# Side-chain swaps in a minibinder against a Corynebacterium OsmC family protein

The target is an OsmC family protein from Corynebacterium.

Target sequence: MEEHLLAAVAGCSAVDVDIVTSRRAEPESFEVHVEGDRVSEDGASRLSEVRVGFDLSFPDTPEGNQARKLGDNLIRISHEKDCTVSRTVENPTRVKFSNDSKWLPCVFARHAVSLRG

Starting binder sequence: SLSKEFRKLFQYPAEKLGFLIERVGGSEKMLKKFEKLRRALNEPSGDMSEIVEDFFEVFREIREKRRR

The two are predicted to dock like this:
């Protein structure tokens, strides 16, 4: 179950980064790495940190060199623009439970995902 | 179902992927895989691992088409 949350963060982030970076230059390779750590607090566990890393390569062209130079700034801008999944994870988000006769138990595990775009 | 809330989280990235497909002029194969993904997101019995795999495969296909 935790891998699904990590995958959602990676998917949202990958599209956002692609939108911003591809306007400057098309990367030759596009890899997304996502991982999270589980912590136990007062008998419960949660993800304490979600890390999304990008490994992009750009061609040796004026546009590609510009994109490479701006790399970290482009990733930061894409994160700020509107990543609903990242914002949901980064903020205290209220979760409500109800008994609708369909309620199922929760499952958790440590997970790391590496994805190629 | 157990994955109901996670499926909702994936609706937003899926909509963004649809926008990219339109911009690149998606192939019939790409559109069929995207439609499969969208239907699976709306089904309680859908397999989230398969949905994620299909998402990133379509994403790679979009990038590949732009490079041509």
């Amino acid at each position: 179950m935790e891998e699904h949350l990590l995958a959602a963060v990676a998917g949202c982030s990958a599209v956002d980064v692609d939108i911003v970076t591809s306007r400057r230059a098309e990367p030759e390779s596009f890899e997304v790495h996502v991982e999270g750590d589980r912590v136990s607090e007062d008998g419960a566990s949660r993800l304490s940190e979600v890390r999304v890393g990008f490994d992009l390569s750009f061609p040796d062209t004026p546009e590609g060199n510009q994109a490479r130079k701006l790399g970290d700034n482009l990733i930061r801008i894409s994160h700020e623009k509107d990543c609903t999944v990242s914002r949901t994870v980064e903020n205290p988000t209220r979760v409500k439970f109800s008994n609708d006769s369909k309620w199922l138990p929760c499952v958790f595990a440590r997970h790391a995902v590496s994805l190629r775009g | 179902s157990l994955s109901k809330e996670f499926r909702k989280l994936f609706q937003y990235p899926a909509e963004k992927l649809g926008f990219l497909i339109e911009r690149v002029g998606g192939s019939e194969k790409m559109l069929k895989k995207f439609e499969k993904l969208r239907r699976a997101l709306n089904e309680p019995s859908g397999d989230m691992s398969e949905i994620v795999e299909d998402f990133f495969e379509v994403f790679r296909e979009i990038r590949e088409k732009r490079r041509r």

All structures and binding effects described here are computed rather than measured, and they may be mistaken.

## 1. L2A

The first mutant shortens L2, which lies at the start of binder helix 1 and rests against the target's M1. Predicted binding is essentially unchanged, so the starting design remains the parent sequence. Alanine only grazes M1, suggesting that this peripheral contact contributes little.

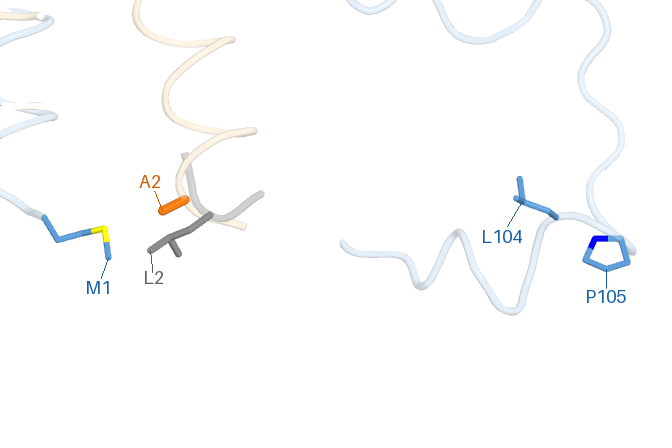
L2A near target M1, L104 and P105, with the old side chain in gray, the new one in orange and target residues in blue. In every panel, a dashed line is a polar contact in that particular model; the text goes by what most predictions agree on, which may be fewer bonds.

## 2. S3D and F6A

In helix 1, S3 only brushes target M1, while F6 lies against M1, H4 and L5. With both swapped, predicted binding is stronger, and this mutant becomes the parent sequence. D3 forms a hydrogen bond to target H4, and A6 still meets H4 and L5. The gain could come from the new polar contact, from removing a bulky ring, or from both.

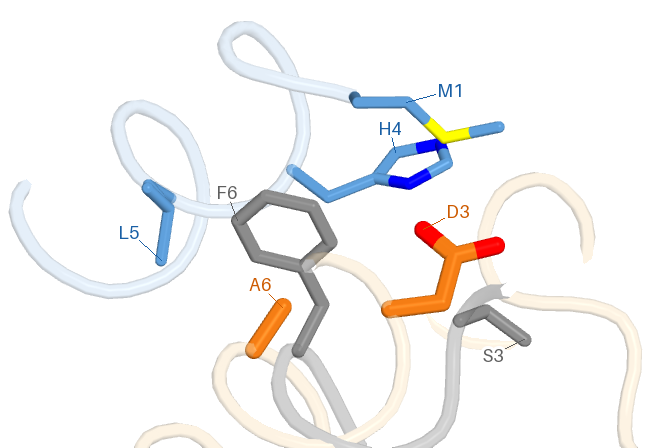
S3D and F6A beside target M1, H4 and L5.

## 3. R23M and R67V

Binder R23, in helix 1, hydrogen-bonds to target S22 but sits close to the target's own positively charged R23. Binder R67, in helix 3, touches target E26 and hydrogen-bonds to the backbone of E28. Replacing both makes predicted binding weaker, and the pair is dropped. M23 finds no lasting contact, and V67 retains only the packing against E26. Either lost hydrogen bond could be responsible.

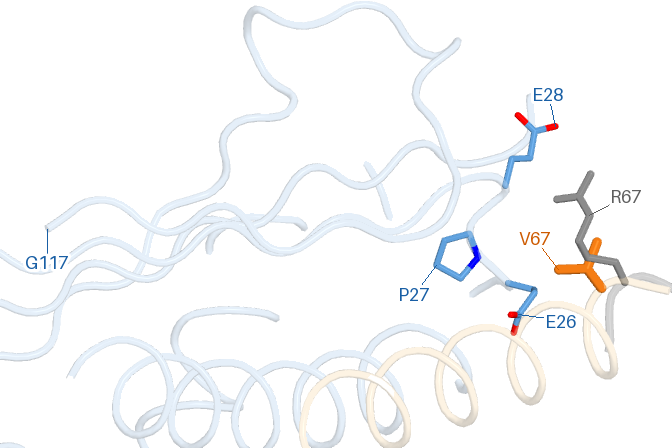
R67V with target E26, P27 and E28.

## 4. L2N and F19L

These swaps alter two hydrophobic residues of helix 1: L2, now against target M1 and E2, and F19, against target I19. Predicted binding stays about level, and the parent sequence is kept. N2 scarcely reaches M1 and L19 has no steady partner, while binder P13 gains contact with target G11. Neither original contact appears essential.

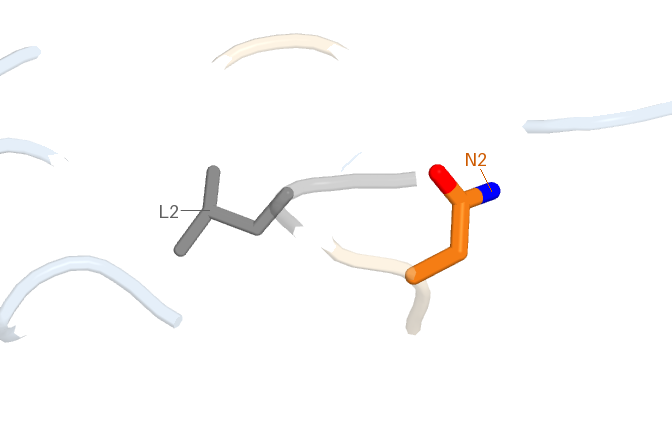
L2N, with the earlier binder overlaid on the new pose and no target residue near enough to draw.

## 5. L20N

L20, in helix 1, covers V15 and I19 on a target helix. With asparagine here, predicted binding is much weaker, and the swap is rejected. The mutant cannot be placed on the target with confidence, so its contacts are unknown. A polar amide is probably a poor partner for two aliphatic side chains that offer it no hydrogen bonds.

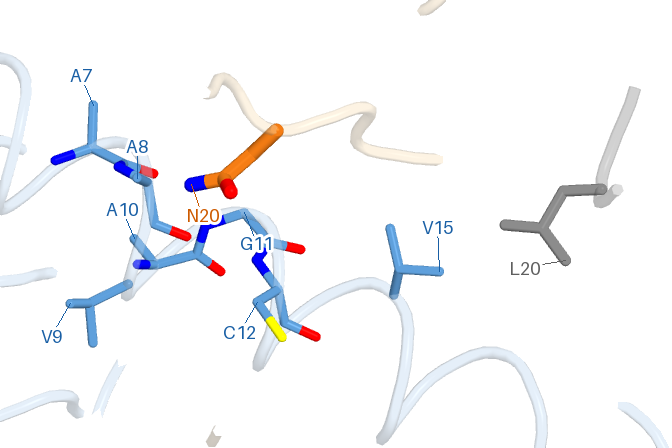
L20N overlaid on the parent's pose, with target residues including G11, C12 and V15.

## 6. F55K

The ring of F55, in helix 3, lies over target G11 and V15. Predicted binding becomes far weaker with lysine, and no reliable pose emerges; the parent sequence stands. Glycine leaves a shallow spot on the target helix that a flat ring can cover. Lysine would likely fill it poorly and bring a charge into nonpolar surroundings.

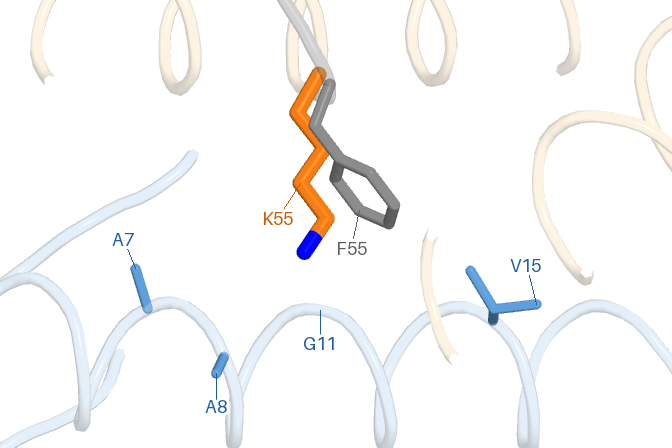
F55K overlaid on the parent's pose, near target A7, A8, G11 and V15.

## 7. L20F

Binder L20, the partner of target V15 and I19, is now replaced by an aromatic residue. Predicted binding is weaker, and leucine is retained. F20 touches the same two residues, so the contacts alone do not explain the loss. Taken with L20N, the result suggests that both hydrophobicity and leucine's size and shape matter here.

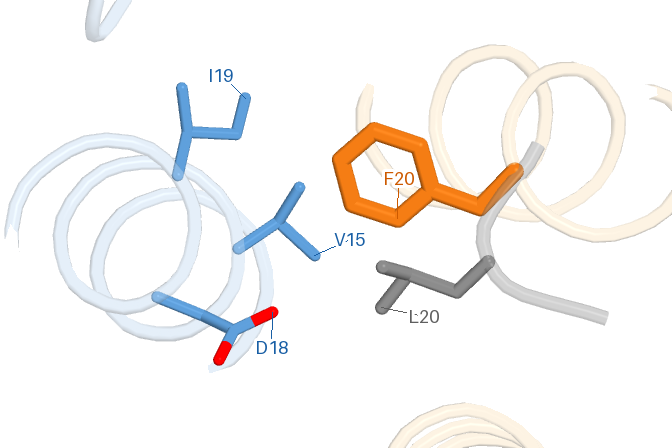
L20F with target V15, D18 and I19.

## 8. R23M

This mutant changes only binder R23, which bonds to target S22 and lies near target R23. There is no appreciable change in predicted binding, and the swap is not adopted. Methionine makes no stable contact, so losing the hydrogen bond may be offset by relieving the charge repulsion. By inference, R67V is the likelier cause of the loss in mutant 3.

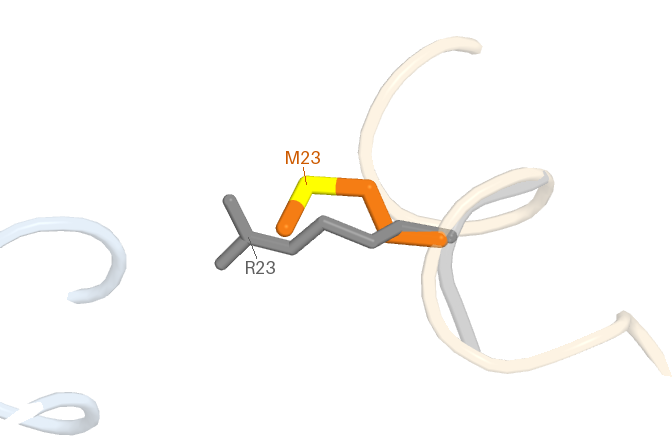
R23M, with the earlier binder overlaid on the new pose and no target residue within drawing range.

## 9. D3W

Tryptophan replaces binder D3, the hydrogen-bond partner of target H4. The result is much weaker predicted binding, and aspartate stays. W3 lies against target M1 and H4, and binder L9 gains contact with target L5, but the hydrogen bond is gone. Extra nonpolar contact apparently cannot replace it, and the large ring may also be awkward to accommodate.

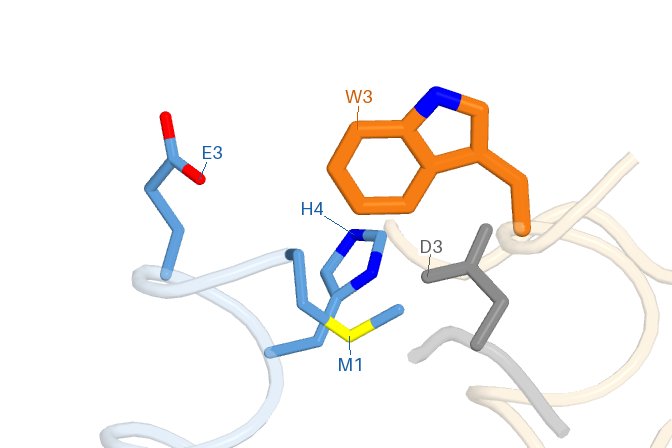
D3W beside target M1, E3 and H4.

## 10. F55H and F56V

Two adjacent rings in helix 3 are swapped together: F55, over target G11 and V15, and F56, over A10 and G11. Predicted binding is far weaker, and neither swap is kept. H55 only skims its partners, V56 makes no steady contact, and binder D3 loses its bond to target H4. New contacts from binder P13 to target A8 and binder K16 to target C12 do not compensate. Poorer coverage around G11 is the likely cause, though the two swaps cannot be separated.

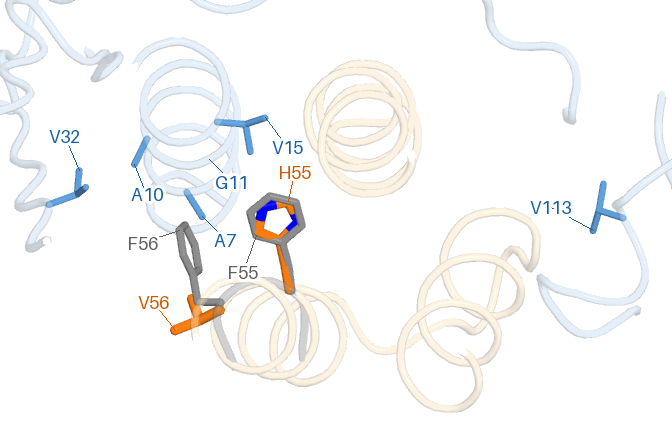
F55H and F56V with target A7, A10, G11 and V15.

## 11. R66Q

R66, near the end of helix 3, forms salt bridges with target D18 and E26 and also packs against E26. Glutamine leaves predicted binding much weaker and is discarded. The mutant has no dependable pose. Glutamine can donate hydrogen bonds, but it is shorter and uncharged, so this acidic pair probably needs arginine's reach and positive charge.

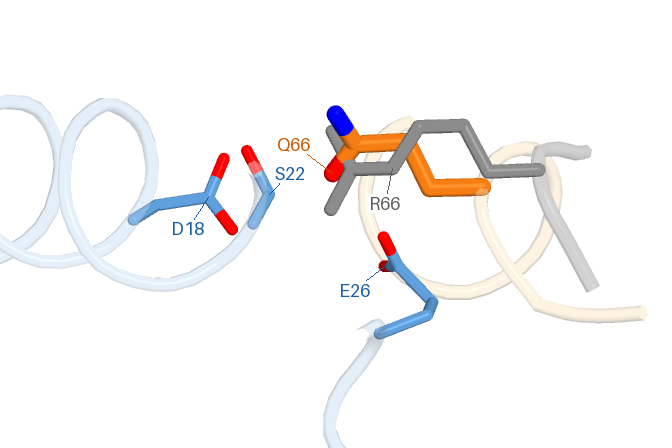
R66Q with target D18, S22 and E26.

## 12. F56E and R66H

This mutant replaces binder F56, which covers target A10 and G11, and binder R66, which bridges target D18 and E26. Predicted binding is far weaker than for the parent sequence, which is retained. No trustworthy placement is found. Glutamate would put a charge on a nonpolar surface, and the shorter, mostly neutral histidine is unlikely to sustain the salt bridges. Either might be enough to explain the loss.

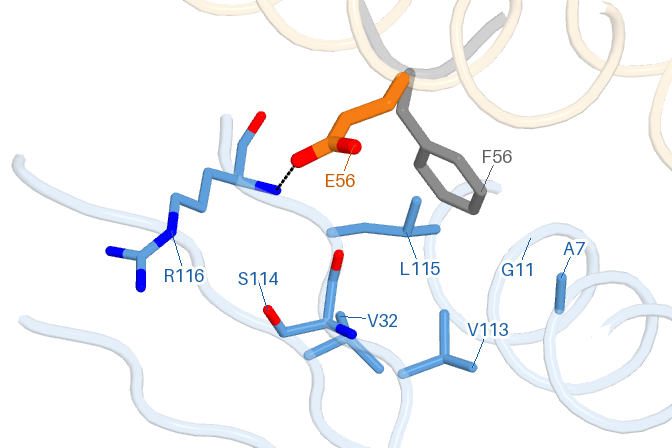
F56E near target A7, G11, V113 and L115.

## 13. Y12F and R23K

Both swaps in helix 1 are conservative. Y12 touches target C12 and T84, and binder R23 bonds to target S22. Predicted binding holds roughly steady, so the parent sequence carries on. F12 shifts to target T84 and V85, while K23 has no persistent partner. Binder P13 and K16 pick up contacts with target G11 and C12, respectively. The tyrosine hydroxyl seems dispensable, as does the bond to S22.

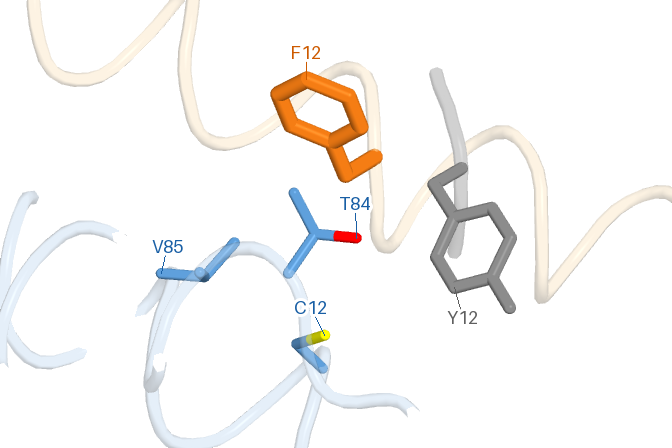
Y12F with target C12, T84 and V85.

## 14. S1L and F59Q

S1, at the binder's N-terminus, has no steady target contact, whereas F59 in helix 3 sits among target A14, V15, D18 and F30. Together the swaps give weaker predicted binding and are set aside. L1 remains out of contact, and Q59 only lightly touches the four residues. Reduced packing at position 59 is the more plausible cause, although that swap is not tested alone.

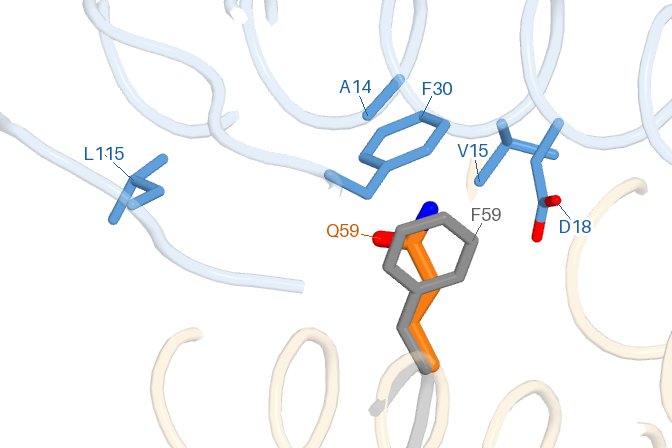
F59Q among target A14, V15, D18 and F30.

## 15. R63L

R63, in helix 3, makes a salt bridge with target E26, hydrogen-bonds to the backbone of P27 and lies against F30. With leucine, predicted binding is stronger, and the mutant becomes the parent sequence. L63 packs against target F30 and L115, which suggests that nonpolar fit is worth more here than arginine's polar bonds, especially with binder R66 available to pair with E26.

Other contacts shift too, so the cause may not be purely local. Binder L9 gains contact with target A8, and binder Y12 leaves target T84 and bonds to D16. Binder E5 approaches the like-charged target E90, while the links from binder K16 to target D16 and binder R67 to target E28 disappear.

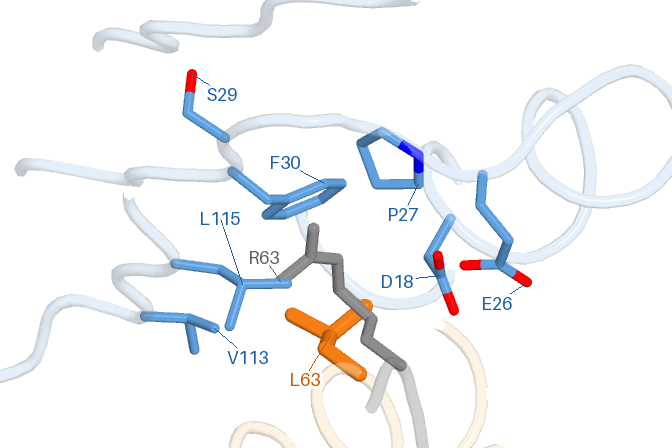
R63L with target E26, P27, F30 and L115.

## 16. Y12M and F59H

In the new parent sequence, Y12 touches target C12 and hydrogen-bonds to D16, while F59 contacts target A14, V15, D18, F30 and V113. Swapping both yields stronger predicted binding, and this mutant takes over as the parent sequence.

H59 keeps contact with target A14, D18 and F30 and adds hydrogen bonds to D18 and H111. M12 has no steady partner, but binder K16 regains its salt bridge with target D16. Binder E5 moves from target E90 to T88, and binder F56 loses contact with target V113. Histidine may succeed by combining a ring, which glutamine lacks, with polar atoms, but Y12M could share the credit.

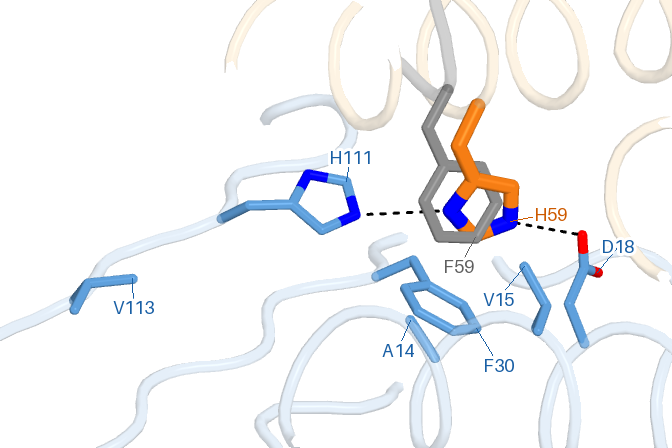
F59H with target A14, D18, F30 and H111.

## 17. L9I

L9, in helix 1, contacts target A8, T84, V85 and T88. Its isomer leaves predicted binding much the same and is not carried forward. I9 meets target L5, A8 and V85 instead, and binder E5 loses contact with target T88. This site seems to accept either aliphatic shape.

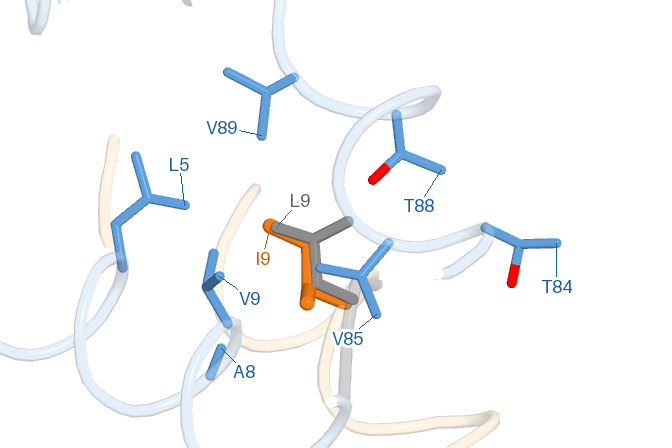
L9I among target L5, A8, T84, V85 and T88.

## 18. F56Q and E64R

In helix 3, F56 now lies against target A7, A10, G11 and H111, and E64 touches target F108. Predicted binding is much weaker with both replaced, and the parent sequence is kept. The model gives no confident arrangement for the pair of proteins. Loss of the ring would fit the other mutants lacking F56, but the charge reversal at position 64 may also contribute.

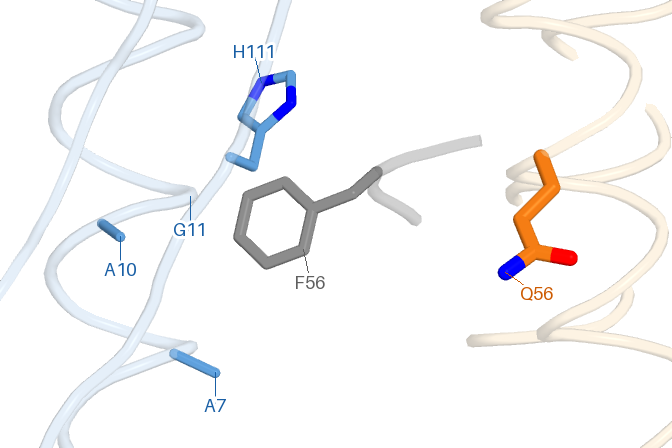
F56Q overlaid on the parent's pose, near target A7, A10, G11 and H111.

## The resulting design and the target's preferences

The best design is mutant 16, which carries S3D, F6A, Y12M, F59H and R63L. Its predicted binding is far stronger than that of the starting design, and its interface is modelled with confidence.

Final binder sequence: SLDKEARKLFQMPAEKLGFLIERVGGSEKMLKKFEKLRRALNEPSGDMSEIVEDFFEVHREILEKRRR

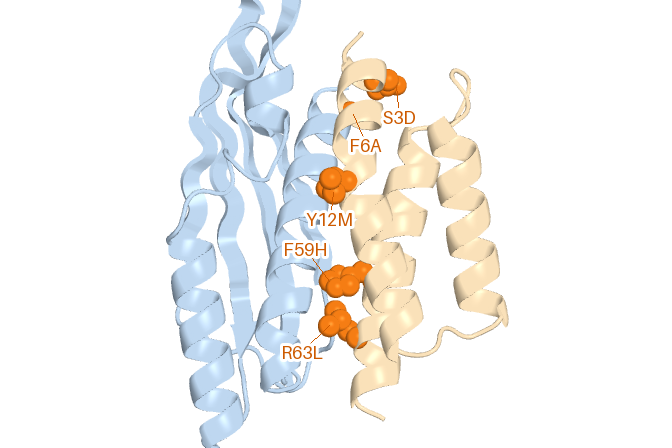
The final complex, with the target in pale blue, the binder in pale orange and side chains that differ from the start as orange spheres.

The predictions favor a hydrophobic center, supplied by binder helices 1 and 3, over the target helix bearing A7, A10, G11, V15 and I19. Leucine is preferred at binder position 20, and phenylalanine at 55 and probably 56, although F56 is only ever changed alongside another residue. Position 9 accepts leucine or isoleucine. Next to target F30, the favored design has leucine at 63 and histidine at 59, where a ring can both pack and form hydrogen bonds.

Around this center, the predictions favor a few specific polar contacts: aspartate at binder position 3 for target H4, arginine at 66 for target D18 and E26, and probably arginine at 67 for the backbone of target E28. Binder positions 2, 12, 19 and 23 appear more tolerant, and alanine suffices at 6 when paired with D3. The swaps to avoid, on these predictions, are polar or charged residues in the hydrophobic center, large rings at 3 or 20, and loss of the positive charge at 66.